# Side-chain changes in a minibinder for a Flavobacterium glutaredoxin

A lone aspartate marks one end of this binding site on glutaredoxin from Flavobacterium. Beyond it lie a loop with exposed backbone and a helix that presents leucines alongside an arginine and a lysine.

The target sequence, which may be one domain of the protein: MNYRILFVCLSLLLSGYVGAQTPVQATPTQPAQEQVIRIYGSADCHYCIDAKAYLDQRKIPYLFFDIDRDPEALREMLAKLKQAGMPTYGIAIPVVEKKGELFMNNIPFEDFLKKLD

The starting minibinder, 64 residues long: WRVLVIIEGPLTPALRREAEAIRDRVNAHPDYEAPMFFLPYGDDPSGRNGFMLVDIRRRPGAPQ

Co-folded model of the target and the binder:
């Protein structure tokens, strides 16, 4: 008998470490409220500029991703739109992800801005 | 005003022809252009699978 059989048995016993999969989480005092709004758009798109200004005025944090300059940002936006089942034949920027919801500037712009609150 | 037309699939002559037909119809208009390009998925080392994009936009200097 070699050590490989004994090692396999020991590994199976260690699979009972279910309690260790809950590591020390620094209990966040601010859970889902700290999710940051993600905006996919173009730096010189006036709707994108106005959306950023709206969020800046309200001091709402966001990340902006320039799909014209960053191919990975474009891939990420397209993958999210596909996963959300959104139509791919007409994408209107900015595209926004907020608290797991994906939406884009394809409604009246004032209503779109209200969704950023 | 900008519209992205997105066609997903392998980069084949059929996919290219579909995008070119859209581009050519848009380019016939004096105020609009529609460059097309293929964006492979980031996790596909072959580069054959991804998004074919037709980026419909107003030509610079075209009237609003």
């Amino acid at each position: 008998m070699n050590y490989r059989i004994l090692f396999v048995c020991l590994s199976l016993l260690l699979s009972g470490y279910v309690g260790a999969q809950t590591p020390v989480q620094a209990t966040p005092t601010q859970p889902a409220q700290e999710q940051v709004i993600r905006i996919y758009g173009s730096a010189d798109c006036h709707y994108c500029i106005d959306a950023k200004a709206y969020l800046d005025q309200r001091k709402i944090p966001y990340l902006f991703f320039d799909i014209d300059r960053d191919p990975e940002a474009l891939r990420e936006m397209l993958a999210k739109l596909k996963q959300a089942g959104m139509p791919t034949y007409g994408i209107a920027i900015p595209v926004v992800e907020k608290k797991g919801e994906l939406f884009m500037n394809n409604i009246p712009f004032e209503d779109f801005l209200k969704k950023l609150d | 005003w900008r519209v992205l037309v997105i066609i997903e699939g392998p980069l084949t002559p059929a996919l290219r022809r579909e995008a070119e037909a859209i581009r050519d119809r848009v380019n016939a208009h004096p105020d609009y252009e529609a460059p097309m390009f293929f964006l492979p998925y980031g996790d596909d080392p072959s580069g054959r699978n991804g998004f074919m994009l037709v980026d419909i936009r107003r030509r610079p200097g075209a009237p609003q």

Every structure and binding outcome here is a computational prediction, and none comes from an assay.

In the starting design, the binder's first strand runs along the target loop from T88 to I91. Its second and third strands cover the target helix around L74, R75 and L78. Binder R2 and E8 form salt bridges with target D68 and K82, respectively. Each candidate makes one change to the reference, meaning the best binder so far, and is compared with it.

Candidate 1. The interaction made by the L39→R variant is predicted to lose strength against the reference. Binder L39, on the second strand, rests against target L74 and R75. With arginine there, no reliable bound arrangement emerges. A positive charge probably sits poorly between a leucine and another arginine, and L39 stays.

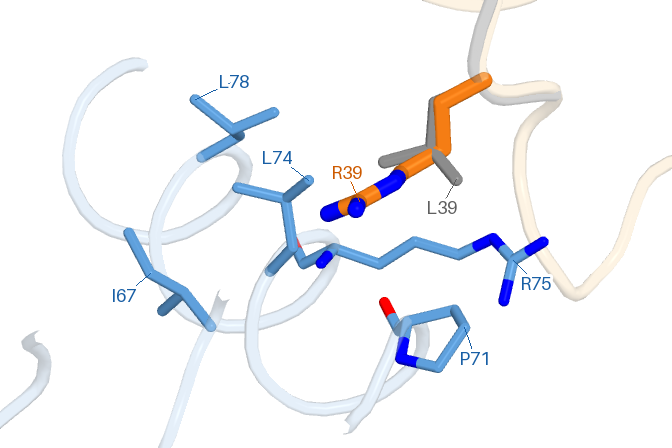
L39→R overlaid on the earlier design's pose, with the old side chain gray, the new one orange and target residues, including L74 and R75, blue. The close-ups each come from a single predicted structure, whose polar contacts are dashed; the text follows the consensus of the predictions, so the two can differ.

Candidate 2. Binding-wise, the P40→Y variant is predicted to be badly impaired. The backbone of binder P40, on the second strand, accepts a hydrogen bond from target R75. The tyrosine variant cannot be placed with confidence. Proline's ring may hold the backbone in the shape that bond needs, or tyrosine may simply be too large.

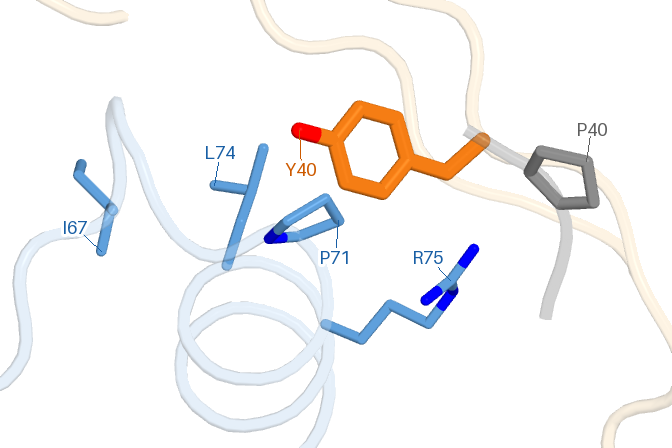
P40→Y overlaid on the earlier pose, beside target P71, L74 and R75.

Candidate 3. The way I see it, W1→Q is a large gain for predicted binding. The tryptophan at the binder's N-terminus has no consistent contact with the target. Glutamine lies against target Y47 and hydrogen-bonds to the backbone of target N105, so its slim, flexible amide may reach a polar partner that the bulky ring cannot. This variant becomes the reference.

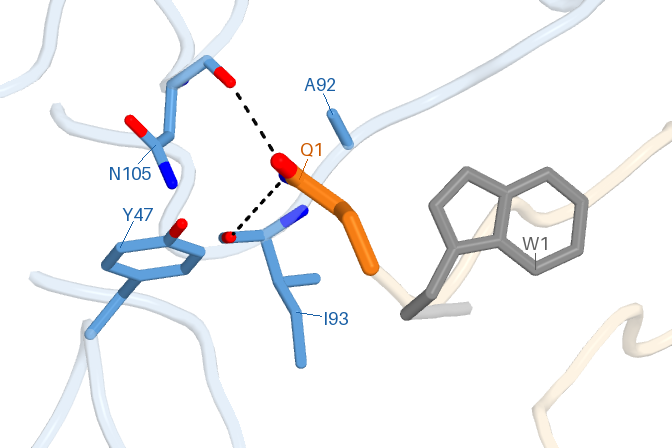
W1→Q with target Y47, A92, I93 and N105.

Candidate 4. What R2→F produces is much weaker modelled binding. Binder R2, in the loop before the first strand, pairs with target D68. Phenylalanine has no charge to offer the aspartate. The variant's placement is uncertain, but the missing salt bridge is a likely cause.

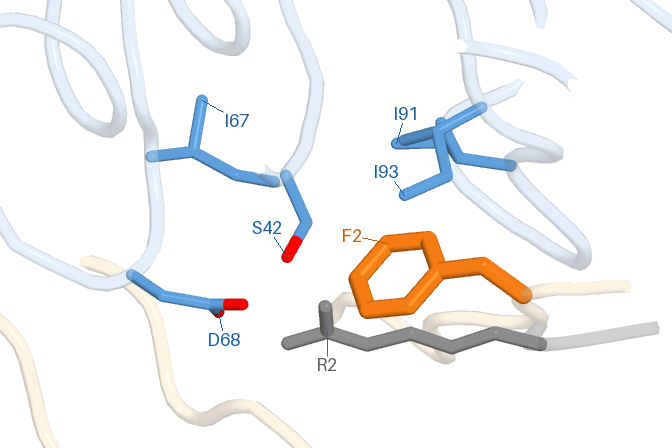
R2→F overlaid on the earlier pose, near target I67, D68 and I93.

Candidate 5. Variant L39→G is predicted to be strongly affinity-lowering. Glycine removes the side chain that covers target L74 and R75, and no convincing complex results. Besides giving up that hydrophobic contact, it may loosen the binder's second strand.

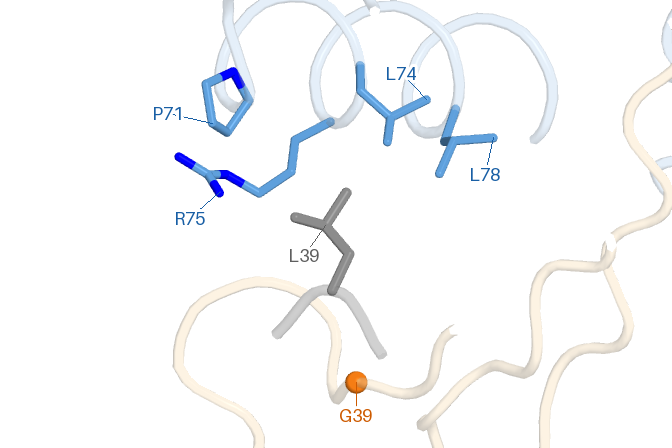
L39→G with target P71, L74, R75 and L78.

Candidate 6. For the I6→H variant, the interface is expected to bind far worse. Binder I6, on the first strand, nestles among target L78, T88 and I91. Histidine touches the same residues and keeps the backbone pairing with T88, while binder L4 gains contact with target I91. The contacts do not explain the loss, though burying a bulky polar ring here may be costly.

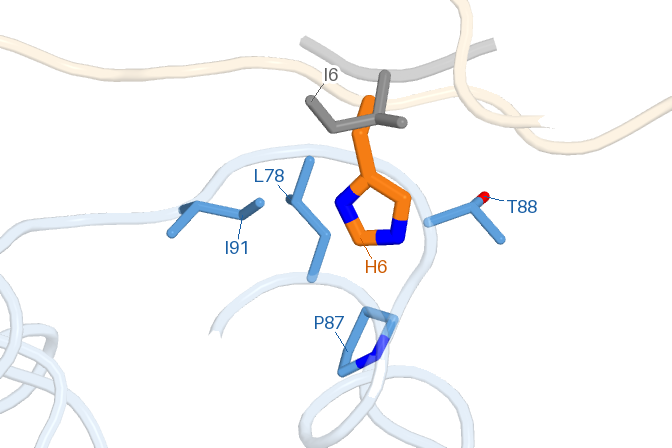
I6→H among target L78, P87, T88 and I91.

Candidate 7. The modelled interaction of the F51→W variant gains strength over the reference. On the third strand, binder F51 leans on target L78. Tryptophan keeps that contact and extends to target R75. Covering more of the helix plausibly outweighs the loss of a backbone hydrogen bond between binder L4 and target G90. W51 joins Q1 in the reference.

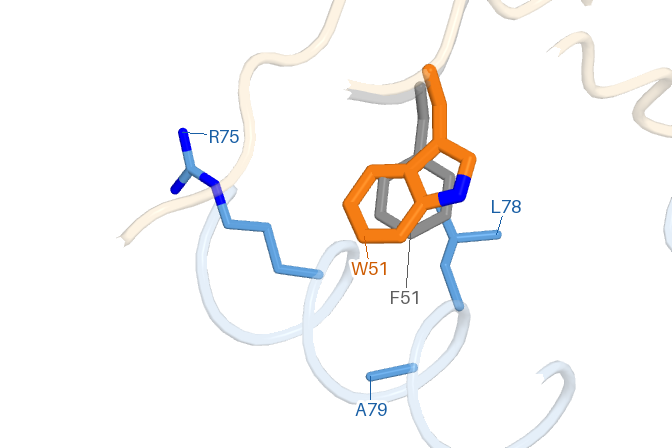
F51→W beside target R75, L78 and A79.

Candidate 8. In terms of predicted binding, the L4→N variant is severely impaired. Binder L4, on the first strand, meets target I91 through both side chain and backbone. Asparagine makes only a backbone bond to target G90. Binder V3 and I6 also lose their hold on target G90 and L78, although W51 picks up target A79. Leucine's hydrophobic side chain appears to help seat the whole strand.

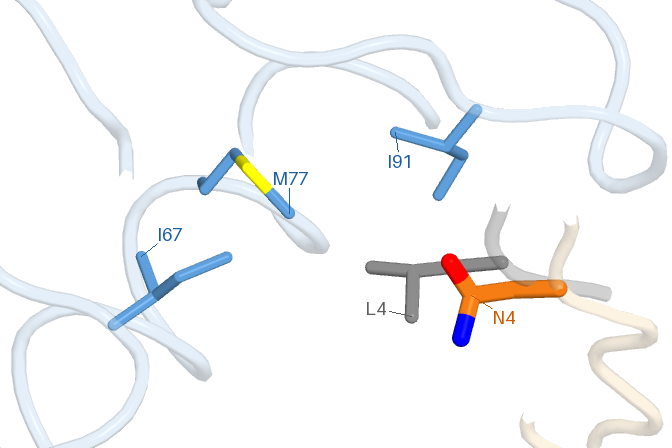
L4→N with target I67, M77 and I91.

Candidate 9. I read R2→H as a large loss for computed binding. Histidine settles against target I93 and gives up the salt bridge to D68. The binder shifts, and its Y41 gains a hydrogen bond to target K82. Shorter than arginine and mostly neutral, histidine seems a poor substitute for the charge pair.

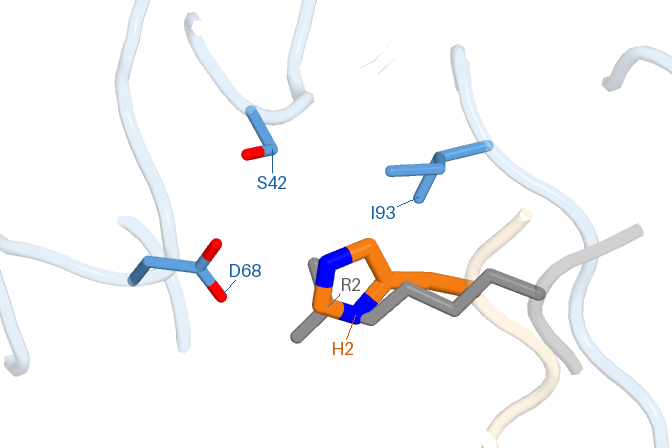
R2→H near target S42, D68 and I93.

Candidate 10. E8→L produces much weaker predicted binding to the target. Binder E8, on the first strand, lies along target K82 and forms a salt bridge with it, whereas leucine only grazes K82 and T88. Binder Y41 gains a hydrogen bond to the lysine, but a neutral partner apparently cannot stand in for the acid.

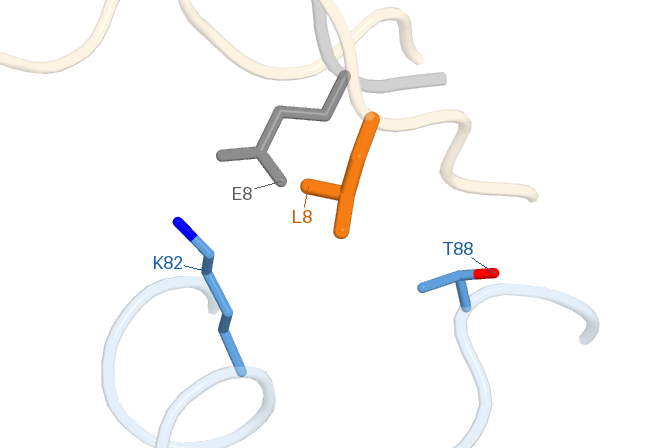
E8→L with target K82 and T88.

Candidate 11. Variant V5→R comes out as affinity-preserving in the prediction. Binder V5, on the first strand, touches target Y89. Arginine keeps that contact and adds a hydrogen bond to the tyrosine's backbone. The cost of ordering a long side chain may cancel the benefit, and the reference keeps valine.

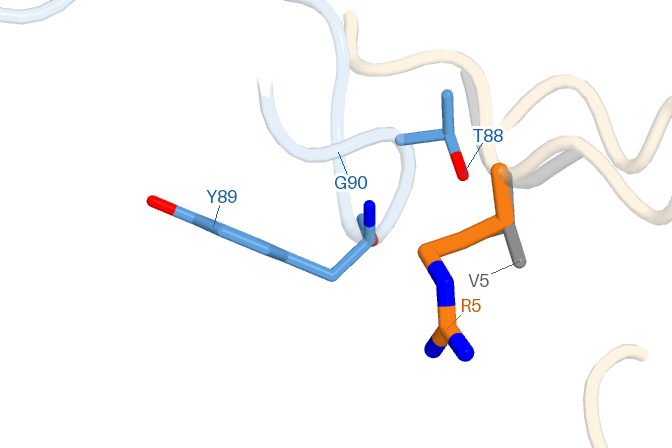
V5→R alongside target T88, Y89 and G90.

Candidate 12. For the R2→V variant, the modelled interface binds far worse. Valine trades the salt bridge with target D68 for contact with I93. Binder W51 gains target A79, but binder V5 and L53 come away from target Y89 and L74. Aromatic, polar and small hydrophobic replacements all fare badly here, which points to arginine's charge and reach.

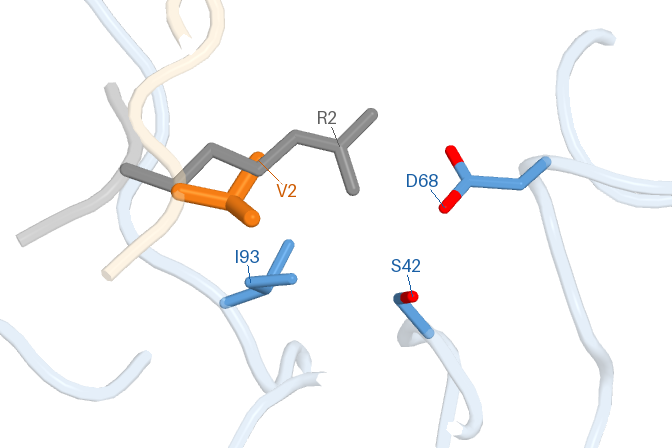
R2→V with target S42, D68 and I93.

Candidate 13. The interaction made by the L39→F variant is predicted to lose a great deal of strength. Phenylalanine is hydrophobic, like the leucine it replaces against target L74 and R75, yet it yields no dependable bound structure. Shape probably matters too, with a rigid ring fitting less well than a branched chain.

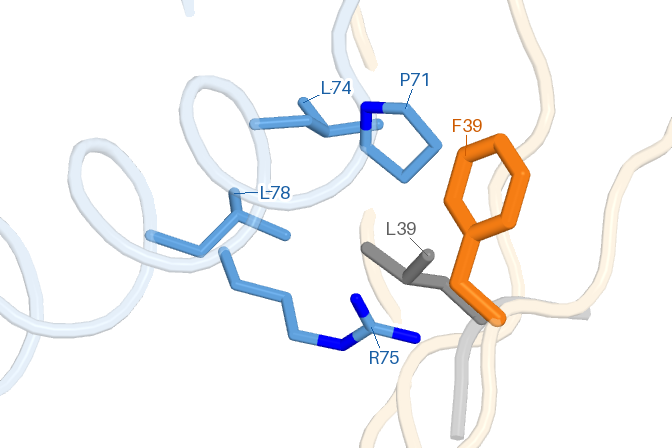
L39→F overlaid on the earlier pose, beside target L74, R75 and L78.

Candidate 14. Binding-wise, the V3→T variant is predicted to be essentially unchanged. Binder V3, on the first strand, sits against target G90, and threonine does the same. The two side chains share a branched shape, and the hydroxyl seems to be tolerated. Valine stays.

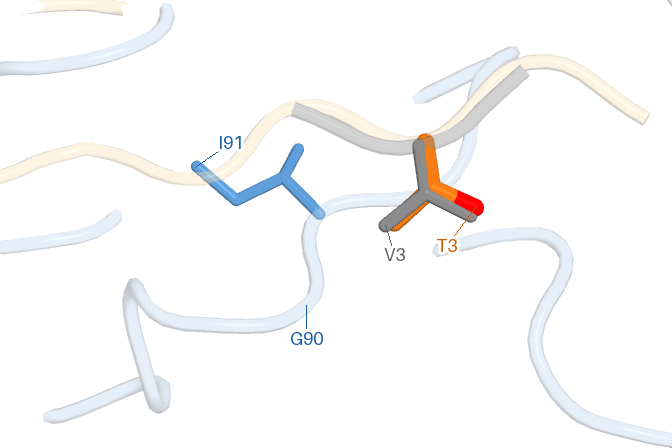
V3→T next to target G90 and I91.

Candidate 15. As I see it, L39→D is a heavy loss for expected binding. Aspartate might look like a partner for target R75, but the variant finds no well-defined position on the target. Leucine covers both L74 and R75, and a short, charged side chain probably cannot supply that nonpolar surface.

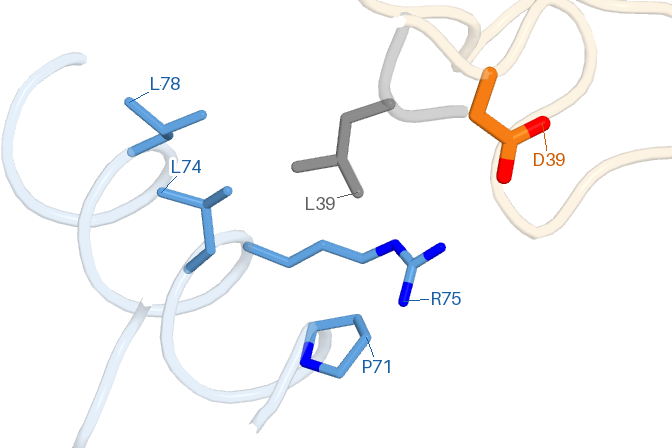
L39→D overlaid on the earlier pose, near target L74, R75 and L78.

Candidate 16. What Y41→D produces is far weaker computed binding. Binder Y41, in the loop after the second strand, only brushes target R75 and K82, and aspartate brushes R75 alone. Such faint contacts do not account for so large a drop. An effect on the binder's own loop is one possibility.

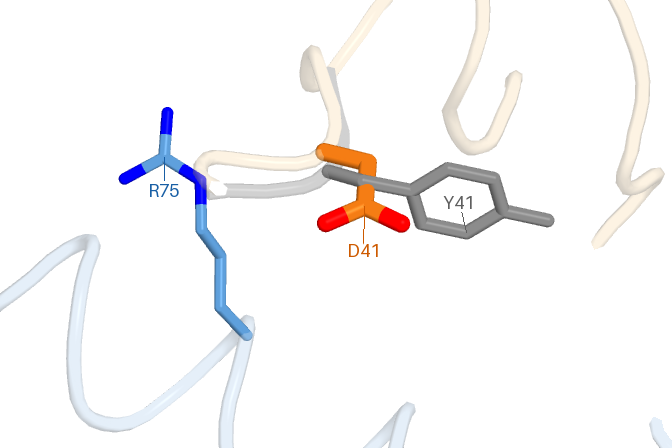
Y41→D with target R75, the old binder overlaid on the new pose.

Candidate 17. Variant Q1→I registers as sharply lowering predicted affinity. In the current reference, binder Q1 only skims target Y47, and isoleucine makes no lasting contact. Losing the amide's ability to hydrogen-bond may matter, but the visible difference is small for such a result.

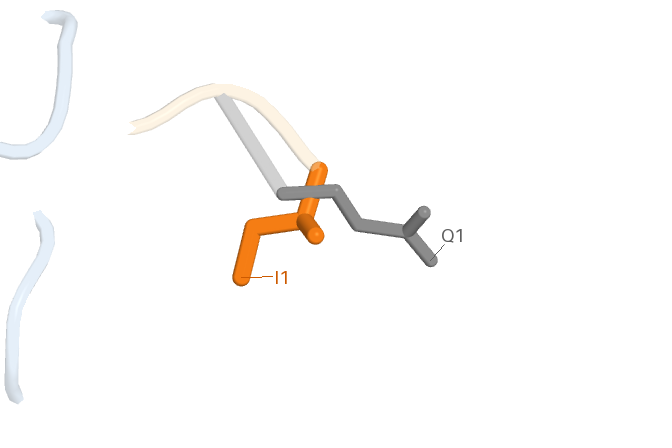
Q1→I, with no target residue close enough to be drawn.

Candidate 18. For the V3→I variant, the interface is expected to bind about the same. Isoleucine keeps valine's contact with target G90 and also reaches A92. Together with the threonine result, this suggests a forgiving position where a little extra surface earns nothing. The change is not carried forward.

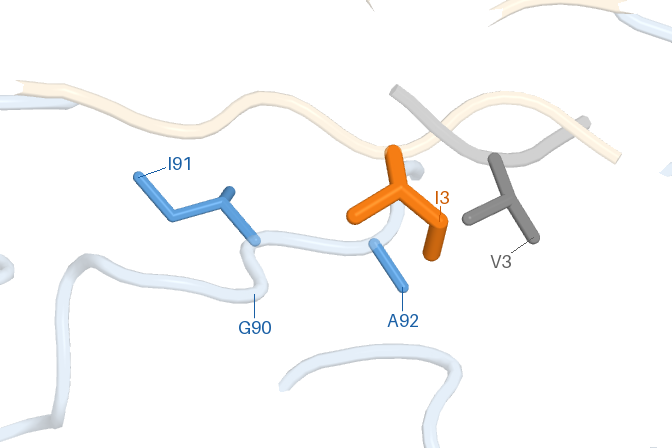
V3→I alongside target G90, I91 and A92.

Candidate 19. The predicted interaction of the I6→A variant gains strength over the reference. Alanine gives up isoleucine's packing against target T88 and I91, but still touches L78 and hydrogen-bonds to T88 through its backbone. Binder L4 regains its backbone bond to target G90, binder W51 exchanges target R75 for K82 and T88, and binder L53 loses target L74. The smaller side chain may leave room for the tryptophan and the strand to settle. This variant becomes the reference.

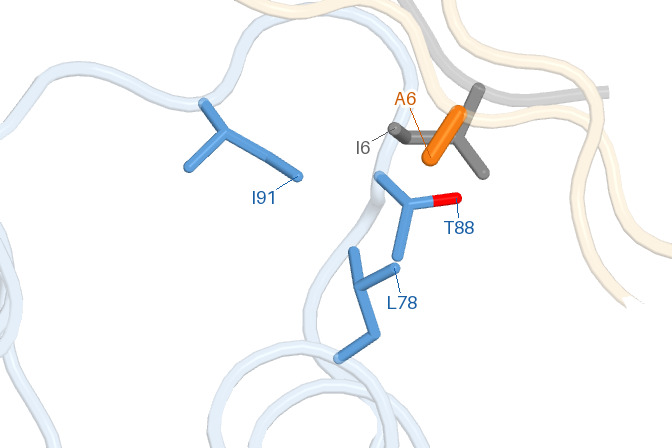
I6→A among target L78, T88 and I91.

The best design overall carries W1→Q + I6→A + F51→W. Its modelled interface is confident, and it is predicted to bind far better than the start.

Its sequence: QRVLVAIEGPLTPALRREAEAIRDRVNAHPDYEAPMFFLPYGDDPSGRNGWMLVDIRRRPGAPQ

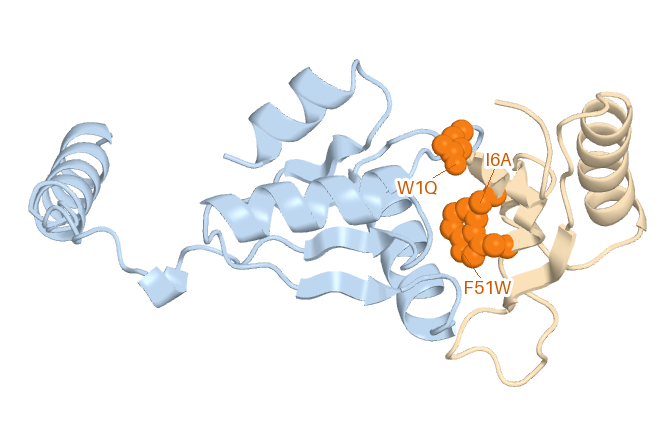
The whole final complex, with the target pale blue, the binder pale orange and the side chains changed by W1→Q + I6→A + F51→W as orange spheres.

For this target, the predictions favor a binder strand that pairs backbone to backbone with target T88, G90 and I91, with a charged anchor at each end. Binder position 2 calls for arginine facing target D68, and position 8 for glutamate facing target K82. Between them, leucine suits position 4, against target I91. Alanine is favored at position 6, at least with tryptophan at 51, while positions 3 and 5 tolerate the alternatives tried.

Over the target helix, the predictions favor well-fitted hydrophobic side chains: leucine at binder position 39 against target L74 and R75, and tryptophan at 51 against target L78. Binder F37 and L53 add to that surface, though neither is varied, and P40 offers its backbone to target R75. Glutamine at binder position 1 and tyrosine at 41 are also preferred, for reasons the final contacts leave unclear.

The changes predicted to cost binding, and so the ones to avoid, include removing either salt bridge, putting asparagine at 4 or histidine at 6, and swapping the proline for a bulky ring. At position 39, a charge of either sign, an aromatic ring and glycine all fall short of leucine.